Engineer: The target is a RusA family crossover junction endodeoxyribonuclease from Actinomycetes.

Target sequence: MTSLWVPGHPAPQGSKRHIGGGRMIESSKALKPWRSLVALRARAAGFNLAPGPVAVSTEFVLRRPASAPKTSHVHAIRRPDVDKLVRAILDALTGIAYVDDSQVTHLYAGKRLAVSGEPSGALITVRSLA

Starting binder: DEKLYILKFREASGNLVIPVFASKEQAKAYLRYLVKSGKPLRAFKFIDSDGRIFYARNAREMLEKISQ

Folding the sequences together gives this model.
């Protein structure tokens, strides 16, 4: 089993905010740079298009807020939402690990806070099920 | 375009992990974390942006090799 580690600050996809006058935009301005970073790293790690069904697993390691306890039992219960973090990864991998994200039949995800000295990022695994 | 530095290592389970970095300094910082973590990682390989390849038995040895 092969896992890609992408260092950086995972950005959510699909969060909207009001900007006045009933208008809404994508909340995270970091989304497109993050998706491009993931795509570039996946190509460099040798990800290739799977012909059939795949399982995708993601672990998001988020930066610790300054107020968080230093112990390892602090869960990441603030935004960004894990499903929105996953959406960014699935879209970033389209055309790299699979042609269409409908090929993703199994999806696993978690988010946690980085421990002391741990770099933030995403651990991404794509496994062919055929 | 963007220069890439590729690290590979195996976890105790046998899983291959591939961190990909934008700089050698980012890779060194990650290796310092791995050394400090005490995780039983093995079979390290590093590919710098020029395609130069380094092998090591553990994170500490790899960090030493790429810091020279």

Analyst: All structures and binding outcomes here come from a predictive model, not from measurement.

Engineer: The first mutant is E2->R/P19->F. Binder loop residue E2 touches the target's L40 and forms a salt bridge with its R41, while P19, in binder strand 2, rests on the target's W5. What happens?

Analyst: Computed binding drops sharply, and no reliable complex emerges. Arginine may repel R41, or phenylalanine may crowd W5, but the two changes cannot be separated.

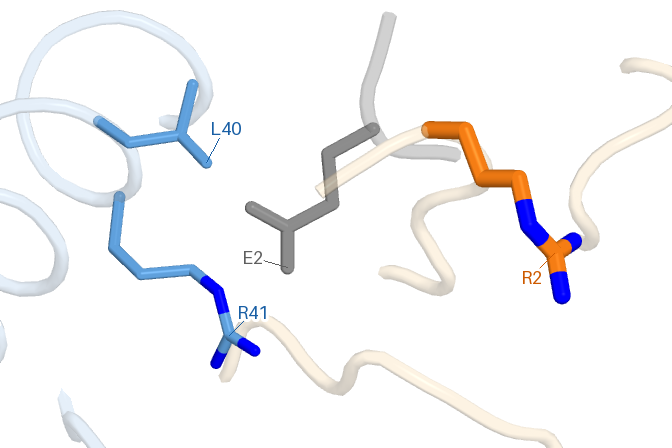
E2->R near the target's L40 and R41, with the old side chain gray, the new one orange and target residues blue. Only one of the repeated predictions is pictured each time, with dashes for its possible hydrogen bonds; a bond that most other predictions lack is treated as absent in the text.

Engineer: What about A29->V, in binder helix 1, where alanine makes no consistent target contact?

Analyst: This is expected to be a much stronger binder, and it becomes the best design so far. Valine only grazes the target's P119, while binder V20 gains contact with the target's L4. The extra bulk may settle the helix and strand into place, though such modest contacts hardly explain the gain.

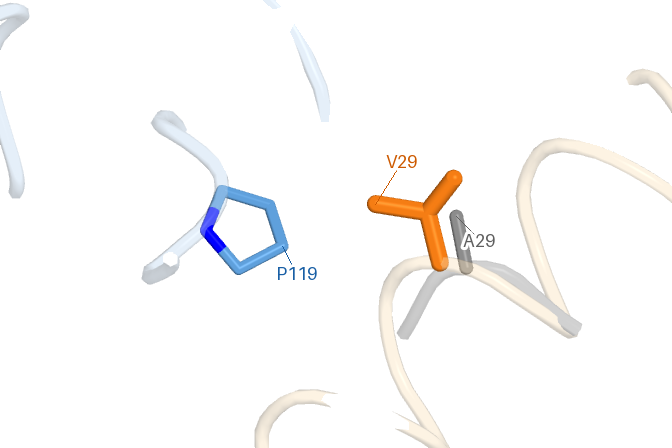
A29->V beside the target's P119.

Engineer: With V29 in place, how does L4->I fare? This binder loop leucine lies against the target's L40 and R41.

Analyst: It is expected to be a far weaker binder, with no trustworthy placement on the target. Isoleucine is similarly hydrophobic but branches closer to the backbone, so shape may matter here.

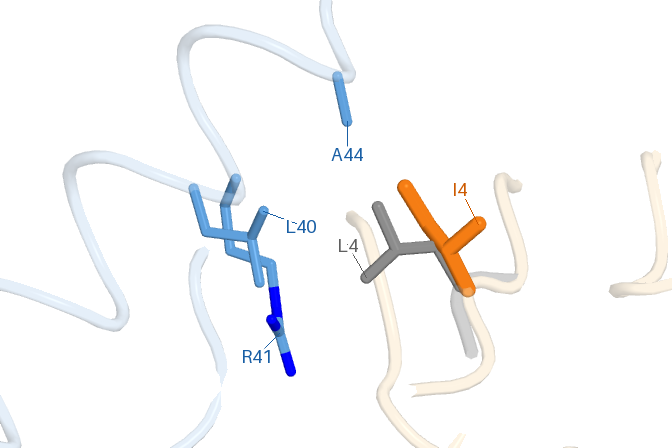
L4->I overlaid on the earlier pose, with the target's L40, R41 and A44.

Engineer: And L4->R, replacing the same leucine against the target's L40 and R41?

Analyst: Computed binding again falls steeply, and the docking is uncertain. A positive charge near R41 is probably unwelcome, although the isoleucine result suggests that losing leucine's shape could be enough.

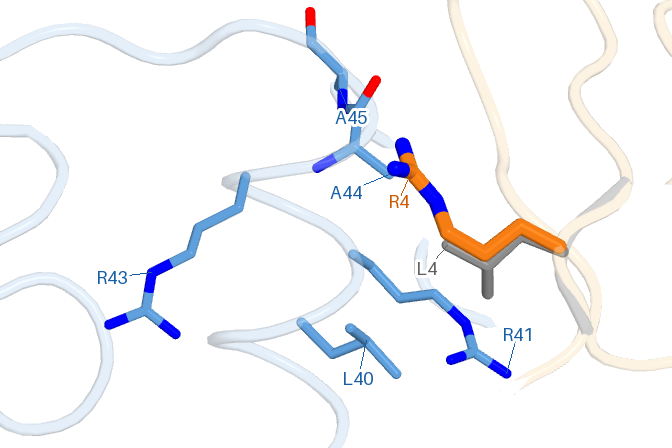
L4->R overlaid on the earlier pose, with target residues including L40, R41 and A44.

Engineer: Y30, in binder helix 1, contacts the target's W5 and P119. What does Y30->W do?

Analyst: It brings a large loss in computed binding and leaves no dependable pose. The wider ring system may not fit the space that tyrosine occupies.

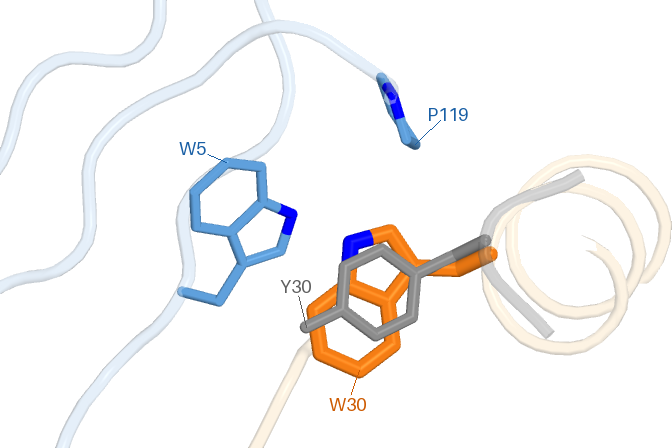
Y30->W with the target's W5 and P119.

Engineer: In the same helix, Q26 leans on the target's P7. How about Q26->S?

Analyst: Expect a much weaker binder, which the model cannot place with confidence. Serine is probably too short to reach the proline ring, and it also favors helices less than glutamine does.

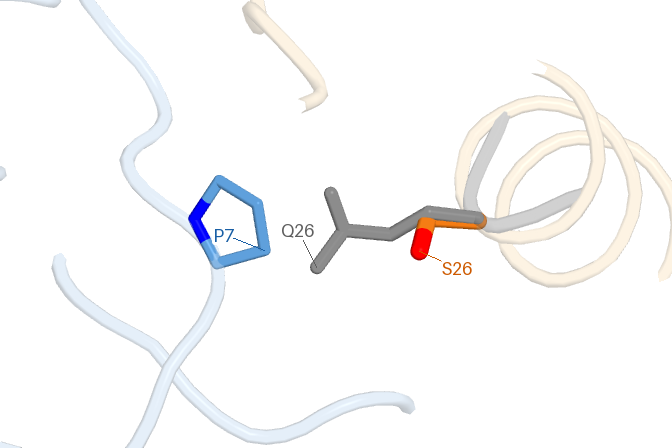
Q26->S overlaid on the earlier pose, near the target's P7.

Engineer: N15->K changes a residue in binder strand 2 that touches the target's M1. What is the result?

Analyst: Computed binding goes down a long way, without a convincing complex. A long, charged lysine may sit poorly where compact asparagine meets the start of the target chain.

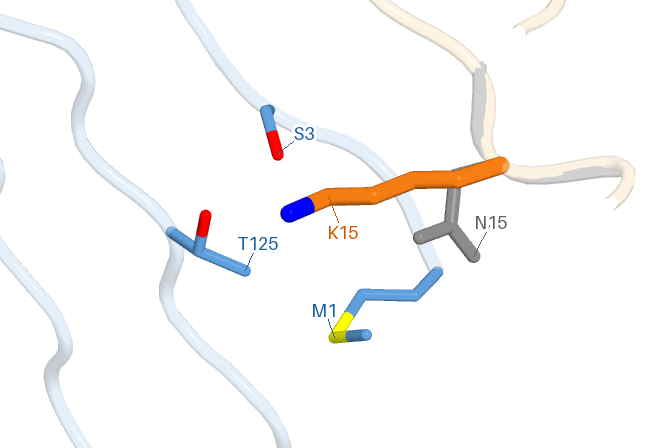
N15->K overlaid on the earlier pose, with the target's M1, S3 and T125.

Engineer: Now I18->R/V20->S, both in strand 2. I18 touches the target's T2 and A45 and makes backbone hydrogen bonds with its S3 and W5. V20 touches the target's L4 and R41, and its backbone bonds to W5 and R41.

Analyst: The pair is expected to make a far weaker binder, and its position is unresolved. Isoleucine and valine both favor strands and supply nonpolar contacts, so polar replacements plausibly undermine the pairing with the target's strand. Either change could be responsible.

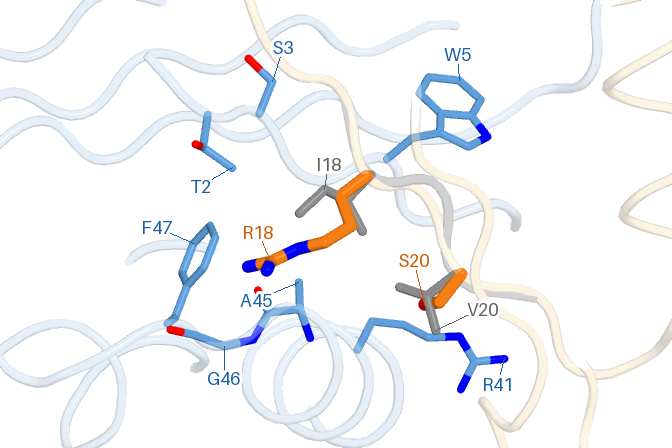
I18->R/V20->S overlaid on the earlier pose, with target residues including T2, W5, R41 and A45.

Engineer: What about F54->Y, in binder strand 4, where phenylalanine has no regular contact with the target?

Analyst: Computed binding is essentially unchanged, so F54 stays. Tyrosine makes no lasting contact either, which probably leaves its hydroxyl with little to contribute.

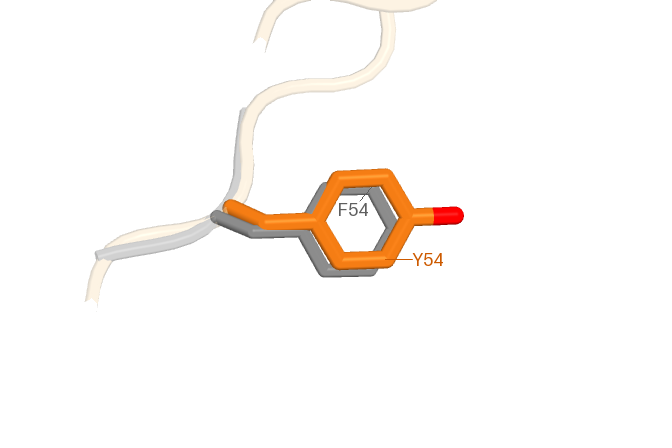
F54->Y, with no target residue close enough to draw.

Engineer: Q26->E/Y33->W alters helix 1 twice. Q26 meets the target's P7, and Y33 lies along the target's loop at V115, G117, E118 and P119.

Analyst: Computed binding goes up, and both changes join the best design so far. Each new residue keeps the same partners. Glutamate preserves the reach that serine lacked, and tryptophan may cover the loop more fully, but neither can be credited alone.

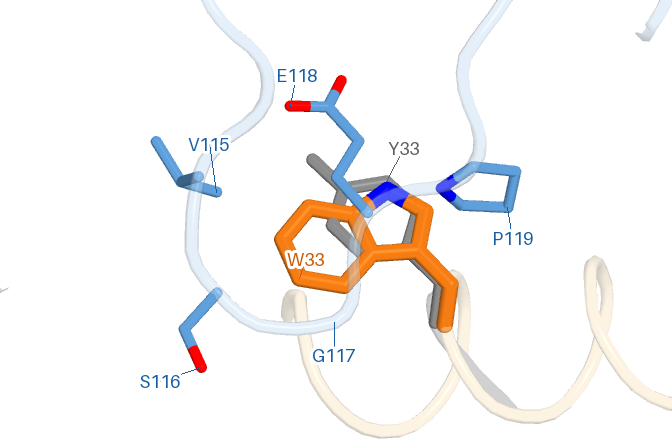
Y33->W against the target's loop from V115 to P119.

Engineer: How does I18->A do? That binder isoleucine contacts the target's T2 and A45, with its backbone paired to S3 and W5.

Analyst: It is expected to be a much weaker binder, with no credible docked structure. Alanine can make the same backbone bonds in principle, so the likely loss is isoleucine's nonpolar bulk and preference for strands.

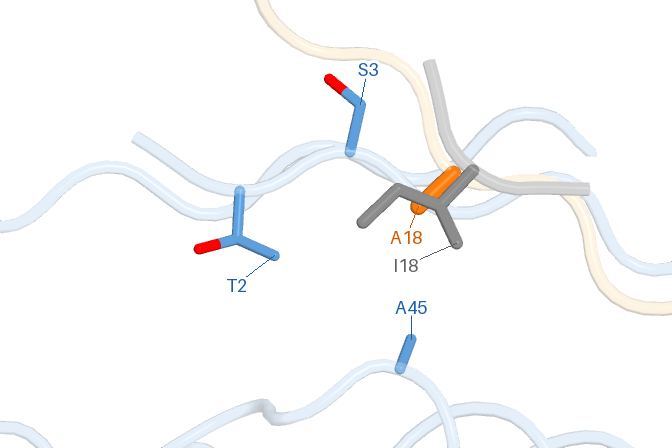
I18->A with the target's T2, S3 and A45.

Engineer: Next door is P19->G, replacing the binder proline that rests on the target's W5.

Analyst: This one is expected to be a stronger binder and becomes the best design so far. Glycine scarcely reaches W5, but binder F21 now contacts it. Meanwhile binder L4 loses its packing against the target's L40 and R41, and binder V20 loses the target's L4. Removing the rigid proline may let the strand adjust and bring F21 onto W5.

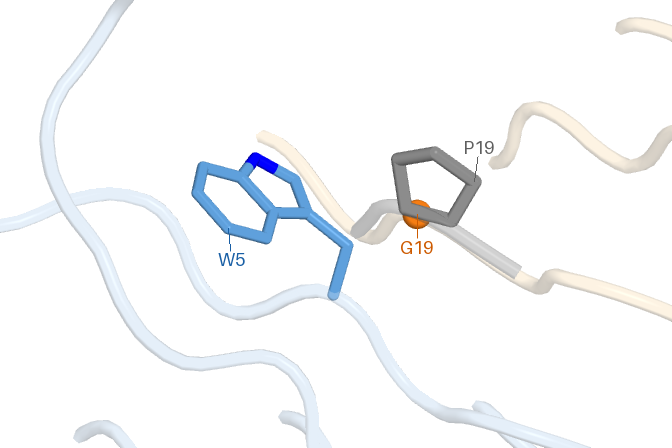
P19->G beside the target's W5.

Engineer: Then consider V20->Y/V29->Y. Binder V20 touches the target's R41 and makes backbone bonds to W5 and R41, while binder V29 just brushes the target's P119.

Analyst: Computed binding falls heavily. Y20 keeps the W5 backbone bond, touches the target's L4, R41, A44 and A45, and hydrogen bonds to the backbone of both alanines. Y29 presses on P119. However, the backbone bond to R41 disappears, and binder E2 loses the target's L40. One or both rings may displace the binder, despite the added contacts.

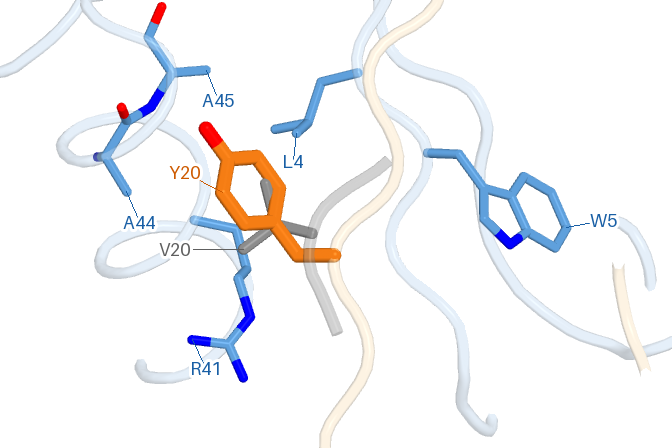
V20->Y with the target's L4, W5, R41, A44 and A45.

Engineer: Binder L4 now only skims the target's R41 and A44. What does L4->M give?

Analyst: A weaker binder is expected. Methionine contacts the target's L40 and A44, and binder V20 also reaches A44, so the contacts do not explain the decline. Leucine's shape may help organize the binder's own loop.

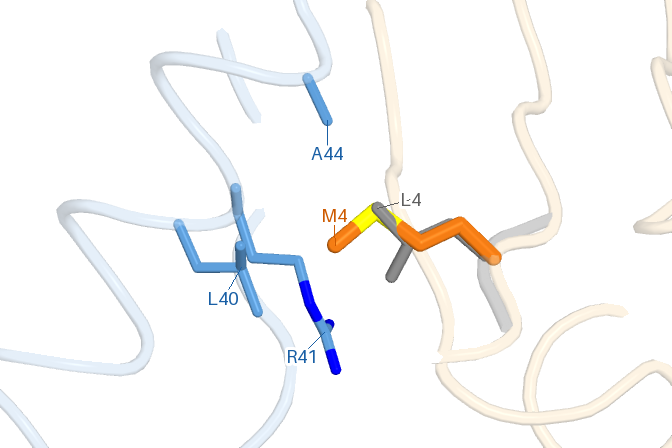
L4->M with the target's L40, R41 and A44.

Engineer: What of E2->K/L16->Y? Binder E2 has the target's L40 and the R41 salt bridge. L16, in strand 2, touches the target's T2 and pairs through its backbone with M1 and S3.

Analyst: Computed binding goes down. Lysine loses the salt bridge and hardly touches L40, while tyrosine retains leucine's contacts and binder V20 picks up the target's A44. Charge reversal is the likelier cause, consistent with the mutant containing E2->R, but neither mutant isolates it.

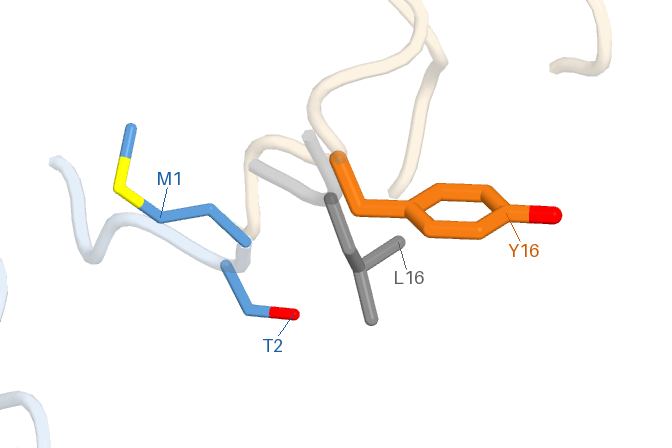
L16->Y with the target's M1 and T2.

Engineer: And I18->V, where binder isoleucine touches the target's T2 and A45 and pairs with S3 and W5?

Analyst: Computed binding holds about level, and isoleucine stays. Valine gives up T2 but keeps A45 and the backbone bonds, while binder V20 gains the target's A44. Given the alanine result, a branched nonpolar side chain seems to be what counts.

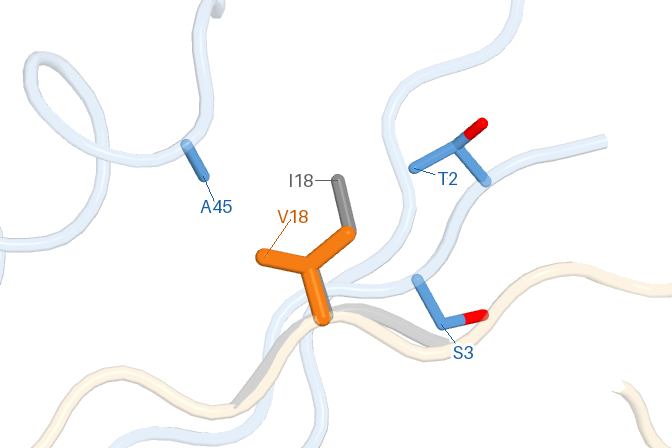
I18->V with the target's T2, S3 and A45.

Engineer: K36, in binder helix 1, hydrogen bonds to the backbone of the target's S116. Does K36->R matter?

Analyst: It is expected to bind about equally well, so lysine remains. Arginine makes the same bond, suggesting that either long donor serves.

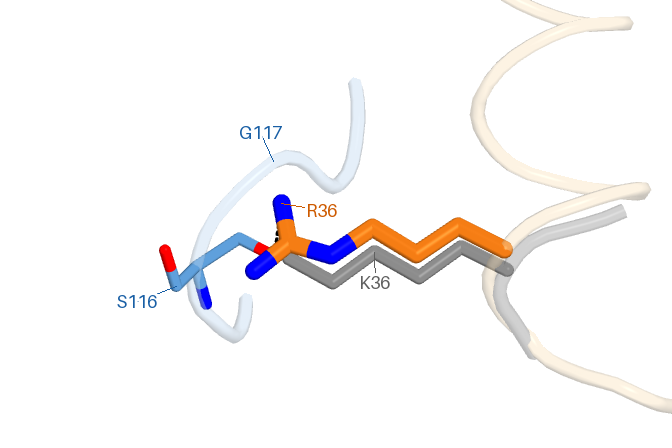
K36->R near the target's S116 and G117.

Engineer: How about L4->N/Y30->Q? Binder L4 lightly touches the target's R41 and A44, and binder Y30 now rests on the target's W5 alone.

Analyst: This mutant is expected to be a weaker binder. Asparagine keeps the faint contacts, and glutamine hydrogen bonds to W5 while touching W5 and P119. Binder V20 gains the target's A44 but loses its backbone bond with W5. That weakened strand pairing may outweigh the new bond, though either change could be the cause.

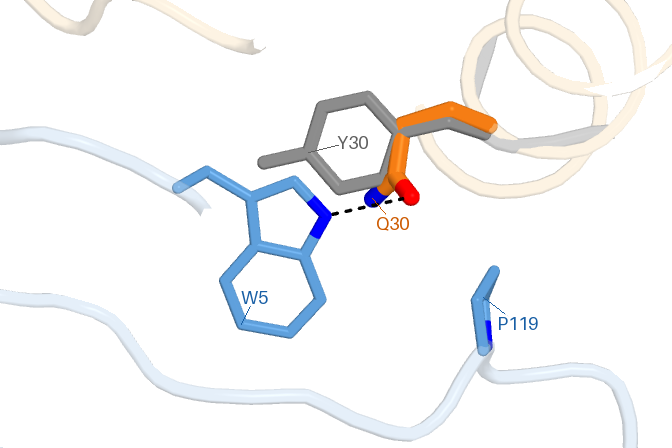
Y30->Q with the target's W5 and P119.

Engineer: I6, in binder strand 1, only just reaches the target's A44. What happens with I6->V?

Analyst: Computed binding hardly moves, and I6 is retained. Valine has no persistent target contact, while binder L4 gains the target's L40 and binder V20 gains A44. The position appears peripheral.

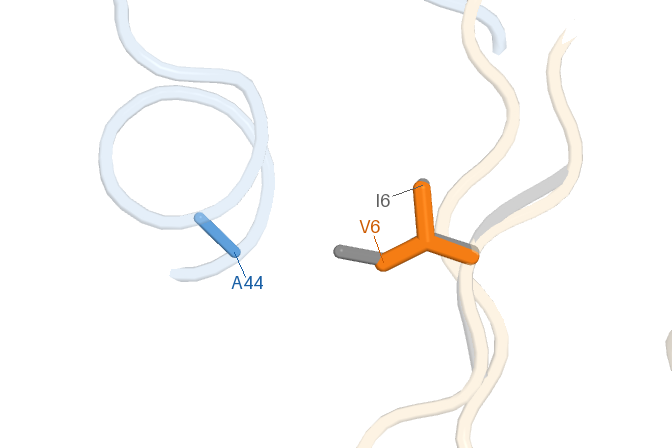
I6->V near the target's A44.

Engineer: Which design is best overall?

Analyst: The one combining P19->G/Q26->E/A29->V/Y33->W. It has a confidently predicted interface and is expected to be a much stronger binder than the starting design.

Final binder: DEKLYILKFREASGNLVIGVFASKEEAKVYLRWLVKSGKPLRAFKFIDSDGRIFYARNAREMLEKISQ

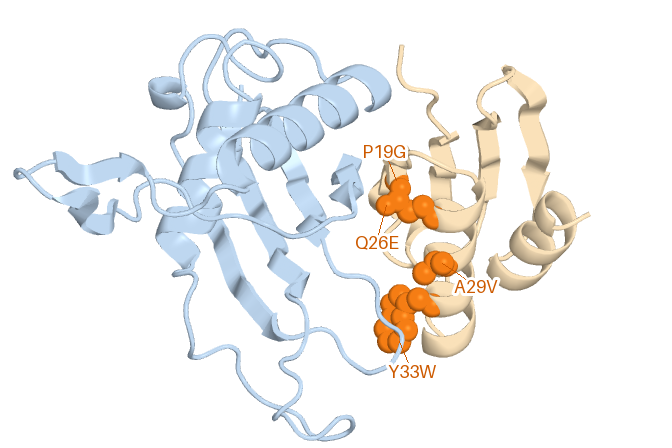
The final complex, with the target pale blue, the binder pale orange and the changed side chains as orange spheres.

Engineer: So what does this target want from a binder?

Analyst: The predictions favor a strand whose backbone, at binder positions 16, 18 and 20, pairs with the target's M1, S3 and W5. That strand does best with asparagine at 15, which in the final design hydrogen bonds to the target's T2 and S3, isoleucine or valine at 18, glycine at 19 and valine at 20. Binder F21 covers the target's W5 and P7.

On the binder's helix, they favor glutamate or glutamine at 26 against the target's P7, valine at 29 and tyrosine at 30 against its W5. An aromatic at 33 and lysine or arginine at 36 hold the target's V115 to P119 loop. The binder's own loop does best with leucine at 4 and glutamate at 2, facing the target's R41.

The predictions argue against very short side chains at binder positions 18 and 26, lysine at 15, tryptophan at 30 and replacing leucine at 4. Positive charge at 2 and large rings at 19, 20 or 29 are also suspect, though they appear only in paired changes. Added contacts alone do not ensure better computed binding.